The target was a MobA/VirD2-like nuclease domain-containing protein from Nostocaceae, and the starting design was an 83-residue minibinder. All structures and effects described here are unverified predictions from a structural model.

Target sequence: MRIIIQETTISDFTIIQELSQNHIISLGNFVDIQQPIPEVISKFETLSQKRKKLRNLGIYSIINFKNLYTNLSHNYCLQITRKYIYSIGWHDLQYVCFFDILPRNIFIHIVFNRVTPNNQLIATDCIGATWQQYEILHQACSRIIEQSPHYLSSHKQTLSYV

Starting design: GYDFTLRSRNDGDRSFIRLIVLSKDTTKRVIVIADNKLGDFNLDDLEYRLEKYRSKSDDMDDFIDGFFDLLDEDFFDDEFDDD

Backbone model:
């Protein structure tokens, strides 16, 4: 199993429109995700406008789990996503999440607003979690995947060889 | 440009490789965590080969693809090595 985490600053929220062409919003915070996509984007823009001089408005994170031993359900993607966001300390930010669930491969897309609902600004030099938080995330995600009914019923053990 | 850090860690009978790539303008970060189940990589050799990729390209995406090609090459090469 391989985990790739990509984190990029973004200058606008047009990525939400791009992601919505092939996905629905699976999770949101400080925004009503039942609204049409233009209204969701408008809510992000309105919050960012509390910092009128800000040029880099958000953070776009992609979490890719490759070479999974089994397929993951939407509910497991929700659990992993909530664990990731909490572990990096950004659970109080405005965000939306999209899932791309493929055979033995998943992508979790997260768009964060750098301006918090309390008008605080997340610095770009603090993108993502510390090394220890990524290790905790990797172990927690591995345990969630290994506890899946499909993994338990179809597992292959990797044996140590001399 | 970009900078990278490569680490290996053992956790009981599991080992994994971590690659962190950071753009010099700090706008992009990529973290890769891969299980090292198919054998012990020589980290110095892997780091040397990654430095060669970095010297040839300023594109982080090409660098990360190169890292995956190196990992997949070693998996494939293990298939042809008789121990």
């Amino acid at each position: 199993m391989r985990i790739i985490i990509q984190e990029t600053t973004i200058s606008d929220f047009t990525i939400i429109q791009e992601l919505s062409q092939n996905h629905i919003i699976s999770l949101g915070n400080f925004v009503d995700i039942q609204q049409p996509i233009p209204e969701v984007i408008s809510k992000f823009e309105t919050l960012s406008q509390k910092r009128k001089k800000l040029r880099n408005l958000g953070i776009y994170s992609i979490i890719n789990f490759k070479n999974l031993y089994t397929n993951l359900s939407h509910n497991y993607c929700l659990q992993i996503t909530r664990k990731y966001i909490y572990s990096i300390g950004w659970h109080d930010l405005q965000y939306v999440c999209f899932f791309d669930i493929l055979p033995r491969n998943i992508f979790i897309h997260i768009v964060f607003n750098r301006v918090t609902p309390n008008n605080q600004l997340i610095a770009t030099d603090c993108i993502g979690a510390t090394w220890q938080q990524y290790e905790i995330l990797h172990q927690a995600c591995s345990r969630i995947i290994e506890q899946s009914p499909h993994y338990l019923s179809s597992h292959k053990q990797t044996l140590s060889y001399v | 440009g970009y900078d990278f850090t490569l680490r290996s860690r053992n956790d009981g009978d599991r080992s994994f490789i971590r690659l962190i790539v950071l753009s010099k303008d700090t706008t992009k970060r990529v973290i890769v965590i891969a299980d090292n189940k198919l054998g012990d990589f020589n980290l110095d050799d892997l780091e040397y080969r990654l430095e060669k990729y970095r010297s040839k390209s300023d594109d982080m995406d090409d660098f990360i693809d190169g890292f995956f090609d190196l990992l997949d090459e070693d998996f494939f090469d293990d298939e042809f090595d008789d121990d």

The binder's third strand lay antiparallel to the target's N-terminal strand, with binder Thr27, Arg29, Ile31 and Ile33 making backbone hydrogen bonds to target Thr9, Glu7, Ile5 and Ile3, respectively. Binder Phe16 and Arg18, on the second strand, rested against Trp131 in a target helix. From the binder's second helix, Phe68, Leu71 and Asp72 met target Arg2.

## Variant 1

Isoleucine 31, which paired with target Ile5 and packed against Tyr134, was changed to leucine. Against the starting design, this was predicted to leave binding about the same, and the change was not kept. Leucine preserved the backbone pairing and leaned on Ile5 instead of Tyr134, apparently trading one hydrophobic contact for a comparable one.

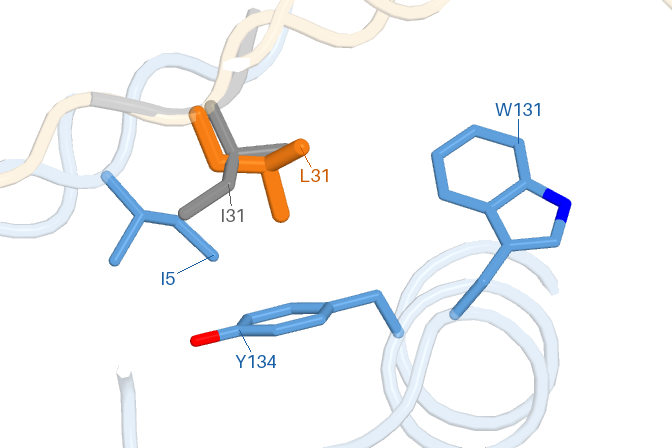
Isoleucine 31 to leucine near target Ile5, Trp131 and Tyr134, with the old side chain gray, the new one orange and target residues blue. Throughout, dashed lines are the polar contacts of just the one model drawn; only those that persist from model to model count as bonds in the text.

## Variant 2

Lysine 28, a third-strand residue lying against target Gln6, was changed to glycine. Following this change, the binder was expected to bind less tightly. The pose shifted, and Gly28 only grazed target Thr8 and Thr9. Glycine offers no side chain for packing and favors strands poorly, so it may have loosened the pairing edge.

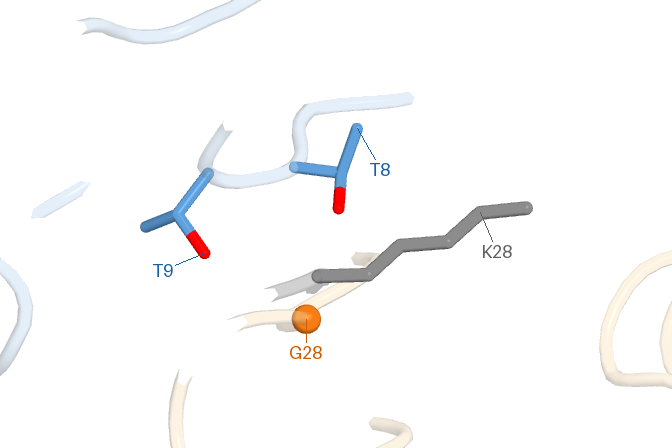
Lysine 28 to glycine near target Thr8 and Thr9, with the old binder laid onto the new pose.

## Variant 3

Arginine 29 was changed to lysine. The arginine had paired with target Glu7, packed against Ile127 and hydrogen-bonded to the Ile127 backbone. With lysine in place, predicted affinity fell. Lys29 paired with target Thr9 instead and reached the Thr124 backbone, while binder Thr27 and Ile31 lost their pairing. The strand had slipped out of register, suggesting that positive charge alone did not hold it in place.

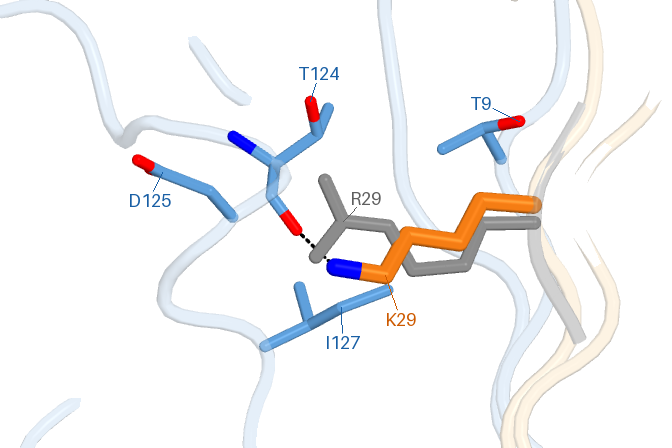
Arginine 29 to lysine near target Thr9, Thr124, Asp125 and Ile127, with the old binder laid onto the new pose.

## Variant 4

Aspartate 11, a first-strand residue that brushed target Gln139, was changed to threonine. This was probably neutral for modelled binding and was not kept. Thr11 hydrogen-bonded to target Glu135, a better chemical match for a hydroxyl than for another acid, but the bond brought no evident benefit.

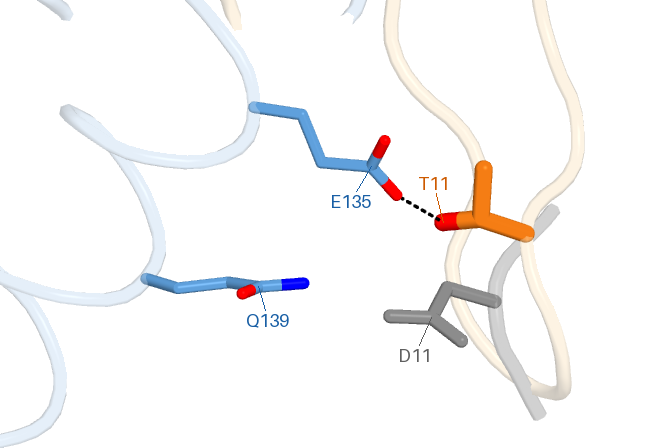
Aspartate 11 to threonine near target Glu135 and Gln139.

## Variant 5

Leucine 22 was changed to arginine and alanine 34 to valine. Leu22, on the second strand, had no stable target contact, whereas Ala34, on the third, touched target Arg2. For this variant, the interface was predicted to bind better, and it became the current lead.

Arg22 remained uninvolved, and Val34 still met Arg2. The pose shifted, bringing binder Arg14 against target His138, although it also placed binder Asp11 near the like-charged Glu135. Valine's preference for strands may have steadied the pairing edge, but neither change was tested alone.

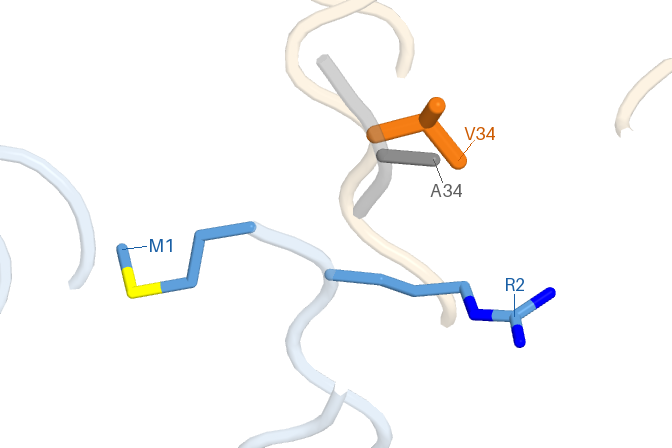
Alanine 34 to valine near target Met1 and Arg2.

## Variant 6

Arginine 14 was changed to histidine and isoleucine 31 to phenylalanine. Arg14 had contacted target His138 and Gln139, and Ile31 had met Ile5 and Tyr134. Against the current lead, the pair was predicted to give a poorer binder. His14 kept a hydrogen bond to His138 but lost Gln139, while Phe31 lost both the Ile5 pairing and the Tyr134 contact. The ring may have been too bulky for a site that accepted leucine, though the histidine could also have contributed.

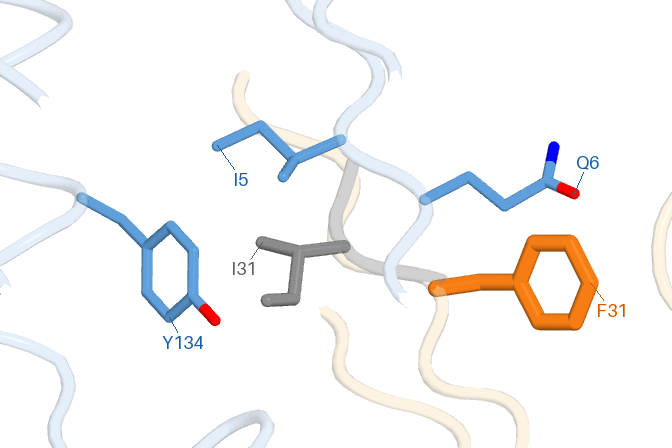
Isoleucine 31 to phenylalanine near target Ile5, Gln6 and Tyr134.

## Variant 7

Arginine 9 was changed to lysine and aspartate 25 to glutamate. Arg9, on the first strand, had lain against target Trp131 and formed a salt bridge with Glu135. Asp25, on the third, had bridged to target Arg55 and made a backbone hydrogen bond to Asn56. The resulting binder was expected to bind less tightly. Lys9 retained only Trp131, Glu25 had no lasting contact, and binder Thr27 came unpaired as the pose moved. Both charges were conserved, so side-chain length and shape probably mattered at one or both sites.

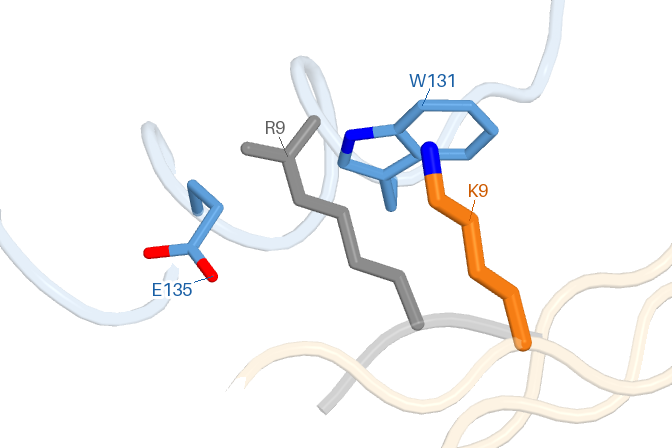
Arginine 9 to lysine near target Trp131 and Glu135.

## Variant 8

Isoleucine 33 and phenylalanine 68 were both changed to leucine. Ile33 had packed against target Ile3 and His138, and Phe68 against Ile4 and Gln6. With both leucines present, predicted affinity dropped. Leu33 kept the same partners and backbone pairing, but Leu68 no longer reached Gln6. Either the smaller side chain at 68 or the loss of a strand-favoring isoleucine at 33 could have been responsible.

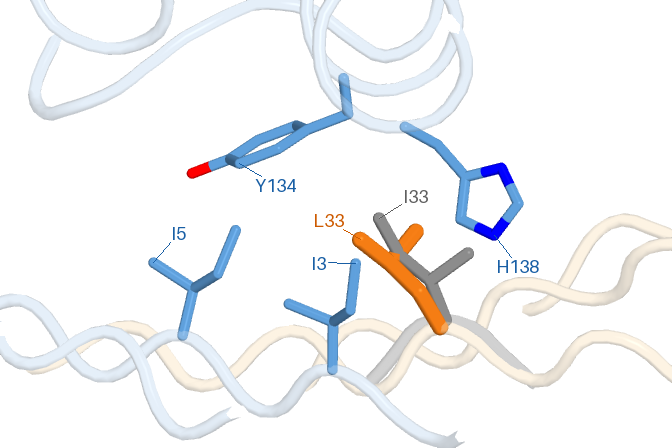
Isoleucine 33 to leucine near target Ile3, Ile5, Tyr134 and His138.

## Variant 9

Arginine 7, a first-strand residue skimming target Trp131, was changed to histidine, and aspartate 72, which formed a salt bridge with target Arg2, to isoleucine. The combination was computed to be roughly neutral and was not kept. His7 remained marginal, Ile72 made no stable contact, and binder Arg29 gained a hydrogen bond to target Tyr134. The salt bridge appeared dispensable, unless its loss was offset.

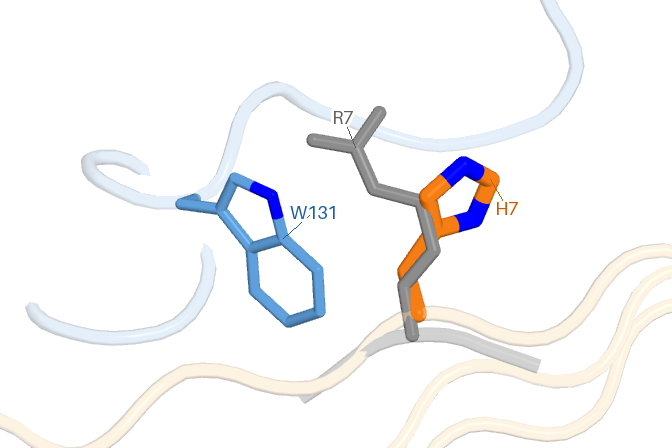
Arginine 7 to histidine near target Trp131.

## Variant 10

Phenylalanine 76, a loop residue resting on target Arg2, was changed to leucine. The interface was predicted to bind no differently, and the current lead was retained. Leu76 lost the contact, suggesting that this aromatic packing on Arg2 contributed little.

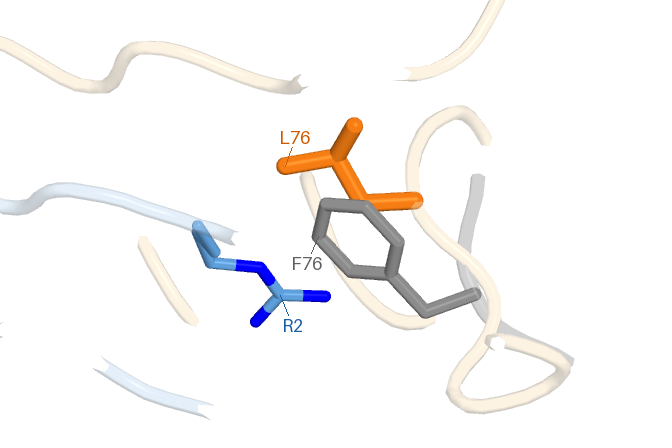
Phenylalanine 76 to leucine near target Arg2.

## Variant 11

Threonine 26 was changed to phenylalanine and lysine 28 to asparagine. In the current lead, these third-strand residues only brushed the target, at Thr8 and Thr9 and at Glu7 and Thr8, respectively. The changes were predicted to leave a poorer binder. Asn28 replaced binder Thr27 as the partner of target Thr9, binder Val30 paired with Glu7, and the Phe26 backbone bonded to Asn56. Despite new contacts from Asn28 to target Thr124 and Ile127, the altered register was apparently less favorable.

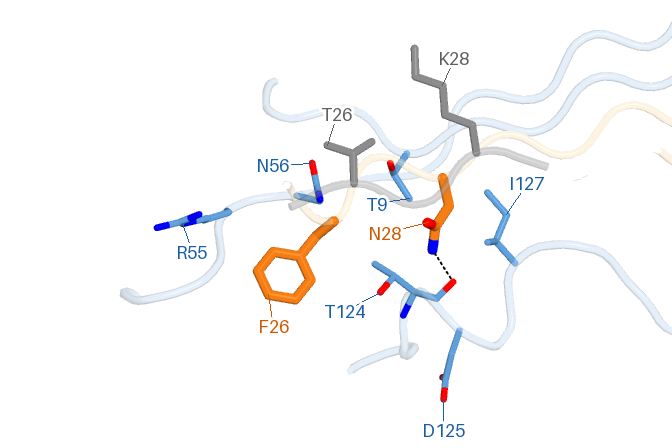
Lysine 28 to asparagine and threonine 26 to phenylalanine near target Thr9, Asn56, Thr124 and Ile127, with the old binder laid onto the new pose.

## Variant 12

Lysine 28 was changed to glutamate and arginine 29 to valine. Lys28 had grazed target Glu7 and Thr8, while Arg29 had engaged Glu7 and Ile127. This binder was expected to bind about as tightly as the current lead and was not kept. Glu28 packed against Thr8, and Val29 retained the Glu7 pairing and Ile127 packing without arginine's side-chain hydrogen bond. As the pose shifted, binder Thr27 exchanged its backbone pairing for other hydrogen bonds to Thr8 and Thr9, so gains and losses may have cancelled.

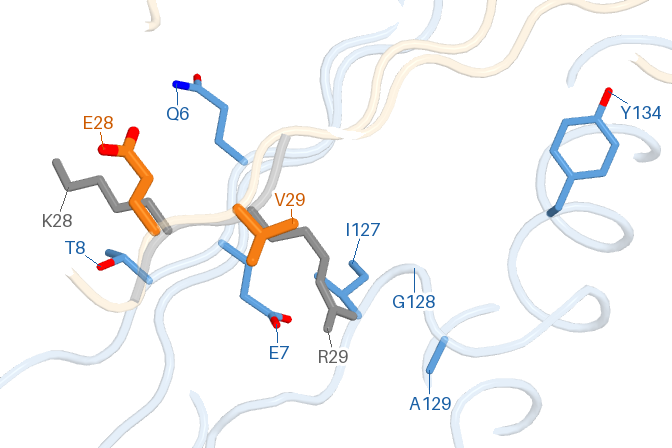
Arginine 29 to valine and lysine 28 to glutamate near target Glu7, Thr8, Ile127 and Gly128.

## Variant 13

Lysine 28, lightly touching target Glu7 and Thr8, was again changed to glycine, now in the current lead. Predicted affinity fell. Gly28 had the same faint contacts, so these did not explain the loss, but greater strand flexibility would fit both glycine variants.

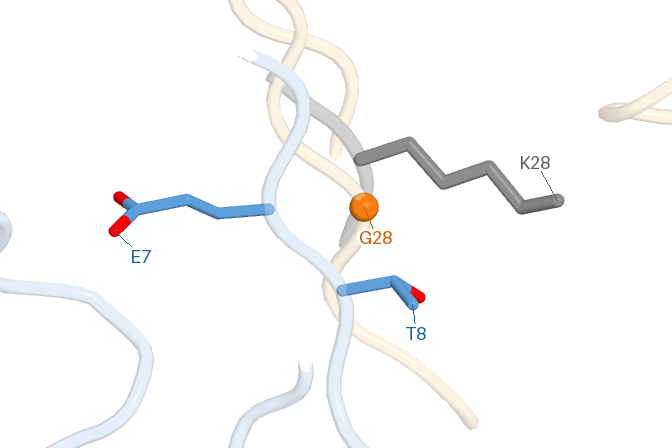
Lysine 28 to glycine near target Glu7 and Thr8.

## Variant 14

Arginine 29, paired with target Glu7 and contacting Ile127, was changed to valine on its own. The model indicated a probably better binder, which became the current lead. Val29 kept the Glu7 pairing and packed against both Ile127 and Gly128. A compact, β-branched side chain plausibly suited the strand and this target loop better than a long, flexible arginine or lysine. By comparison, the glutamate at 28 in variant 12 seemed to have masked the benefit.

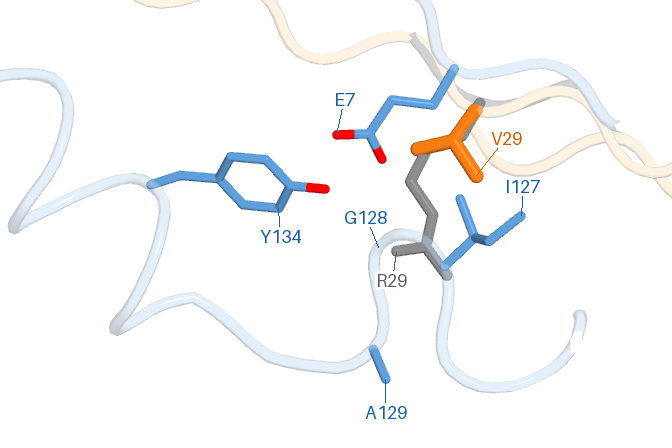
Arginine 29 to valine near target Glu7, Ile127, Gly128, Ala129 and Tyr134.

## Variant 15

Serine 15, a second-strand residue with no stable target contact, was changed to glutamate. The interface was predicted to bind much as before, and the change was not kept. Glu15 also stayed clear of the target, presumably leaving its charge with little to act on.

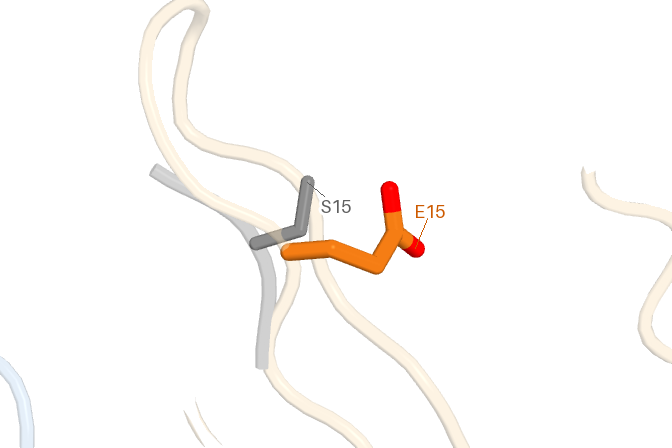
Serine 15 to glutamate, with no target residue close enough to be drawn.

## Variant 16

Threonine 27, whose backbone paired with target Thr9, was changed to aspartate. Against the current lead, this was predicted to give a far poorer binder. Asp27 left Thr9 and made a backbone hydrogen bond to Asn56. In the shifted pose, the salt bridges from binder Arg9 to target Glu135 and from binder Asp25 to target Arg55 were lost. Aspartate is a poor strand former and probably released this end of the pairing.

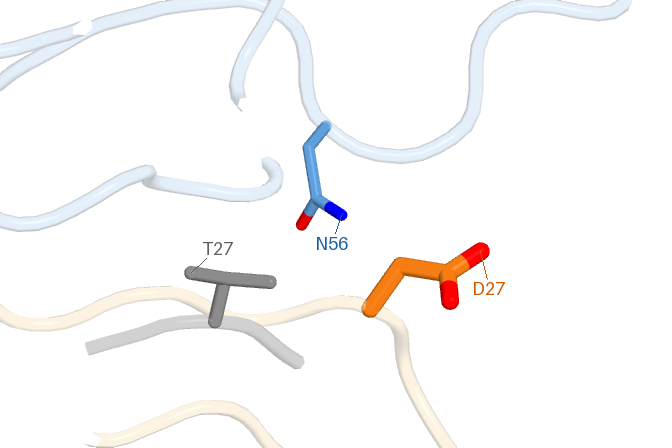
Threonine 27 to aspartate near target Asn56, with the old binder laid onto the new pose.

## Variant 17

Asparagine 10, a first-strand residue without a stable target contact, was changed to arginine, and threonine 27, the partner of target Thr9, to aspartate. This binder was expected to bind less tightly than the current lead. Arg10 found no partner, Asp27 again moved to Asn56, and binder Asp25 lost target Arg55 and Asn56. Aspartate was the likely cause, given variant 16, although the contacts did not clearly explain the milder loss here.

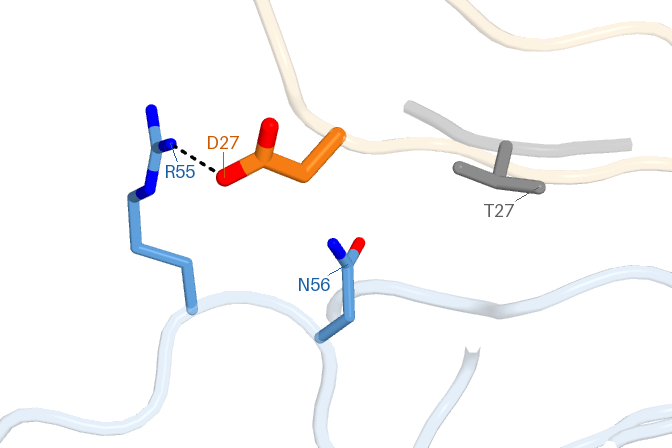
Threonine 27 to aspartate near target Arg55 and Asn56, with the old binder laid onto the new pose.

## Variant 18

Serine 15 was changed to glutamate and lysine 37, in a loop, to asparagine. Neither had a persistent target contact in the current lead. With both changes in place, predicted affinity held, and neither was kept. The new residues also stayed off the interface, which probably explained the tolerance.

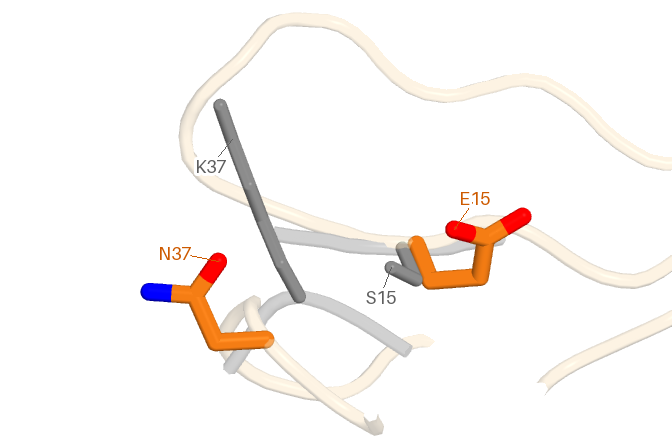
Serine 15 to glutamate and lysine 37 to asparagine, with no target residue close enough to be drawn.

## Final design and target preferences

The best design was variant 14, which carried leucine 22 to arginine, alanine 34 to valine and arginine 29 to valine. It was predicted to bind far better than the starting design, with a confidently modelled interface.

Final design: GYDFTLRSRNDGDRSFIRLIVRSKDTTKVVIVIVDNKLGDFNLDDLEYRLEKYRSKSDDMDDFIDGFFDLLDEDFFDDEFDDD

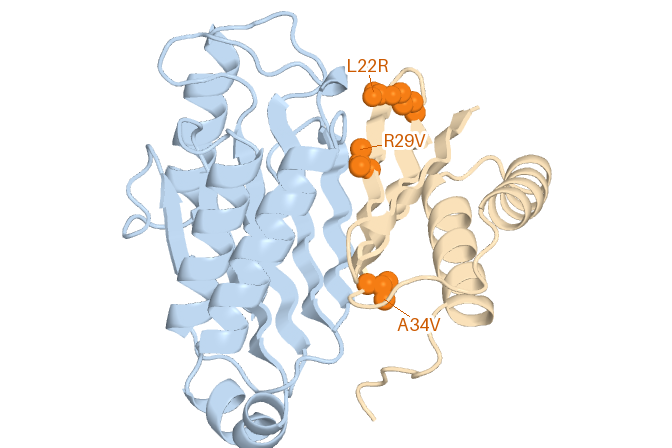
The final complex, with the target pale blue, the binder pale orange and side chains that differ from the start shown as orange spheres.

The predictions favored a binder strand held in register along target Thr9, Glu7, Ile5 and Ile3, with β-branched residues at binder positions 27, 29, 31 and 33. Threonine suited 27, valine suited 29 against target Ile127 and Gly128, and either isoleucine or leucine served at 31. Val34 beside target Arg2 was favored together with Arg22.

Around this strand, the preferred design placed binder Arg9, Phe16 and Arg18 against target Trp131, Arg14 against His138, and Phe68 over Ile4 and Gln6. Salt bridges joined binder Arg9 to target Glu135 and binder Asp25 to target Arg55. Binder positions 7, 11, 15, 37, 72 and 76 tolerated the changes tried.

The predictions disfavored aspartate at 27, glycine at 28 and lysine at 29. Paired changes also cautioned against an aromatic ring at 31, a smaller side chain at 68 and even charge-preserving replacements at 9 and 25, though these effects were not isolated. Above all, they argued against changes that loosened the paired strand or shifted its register.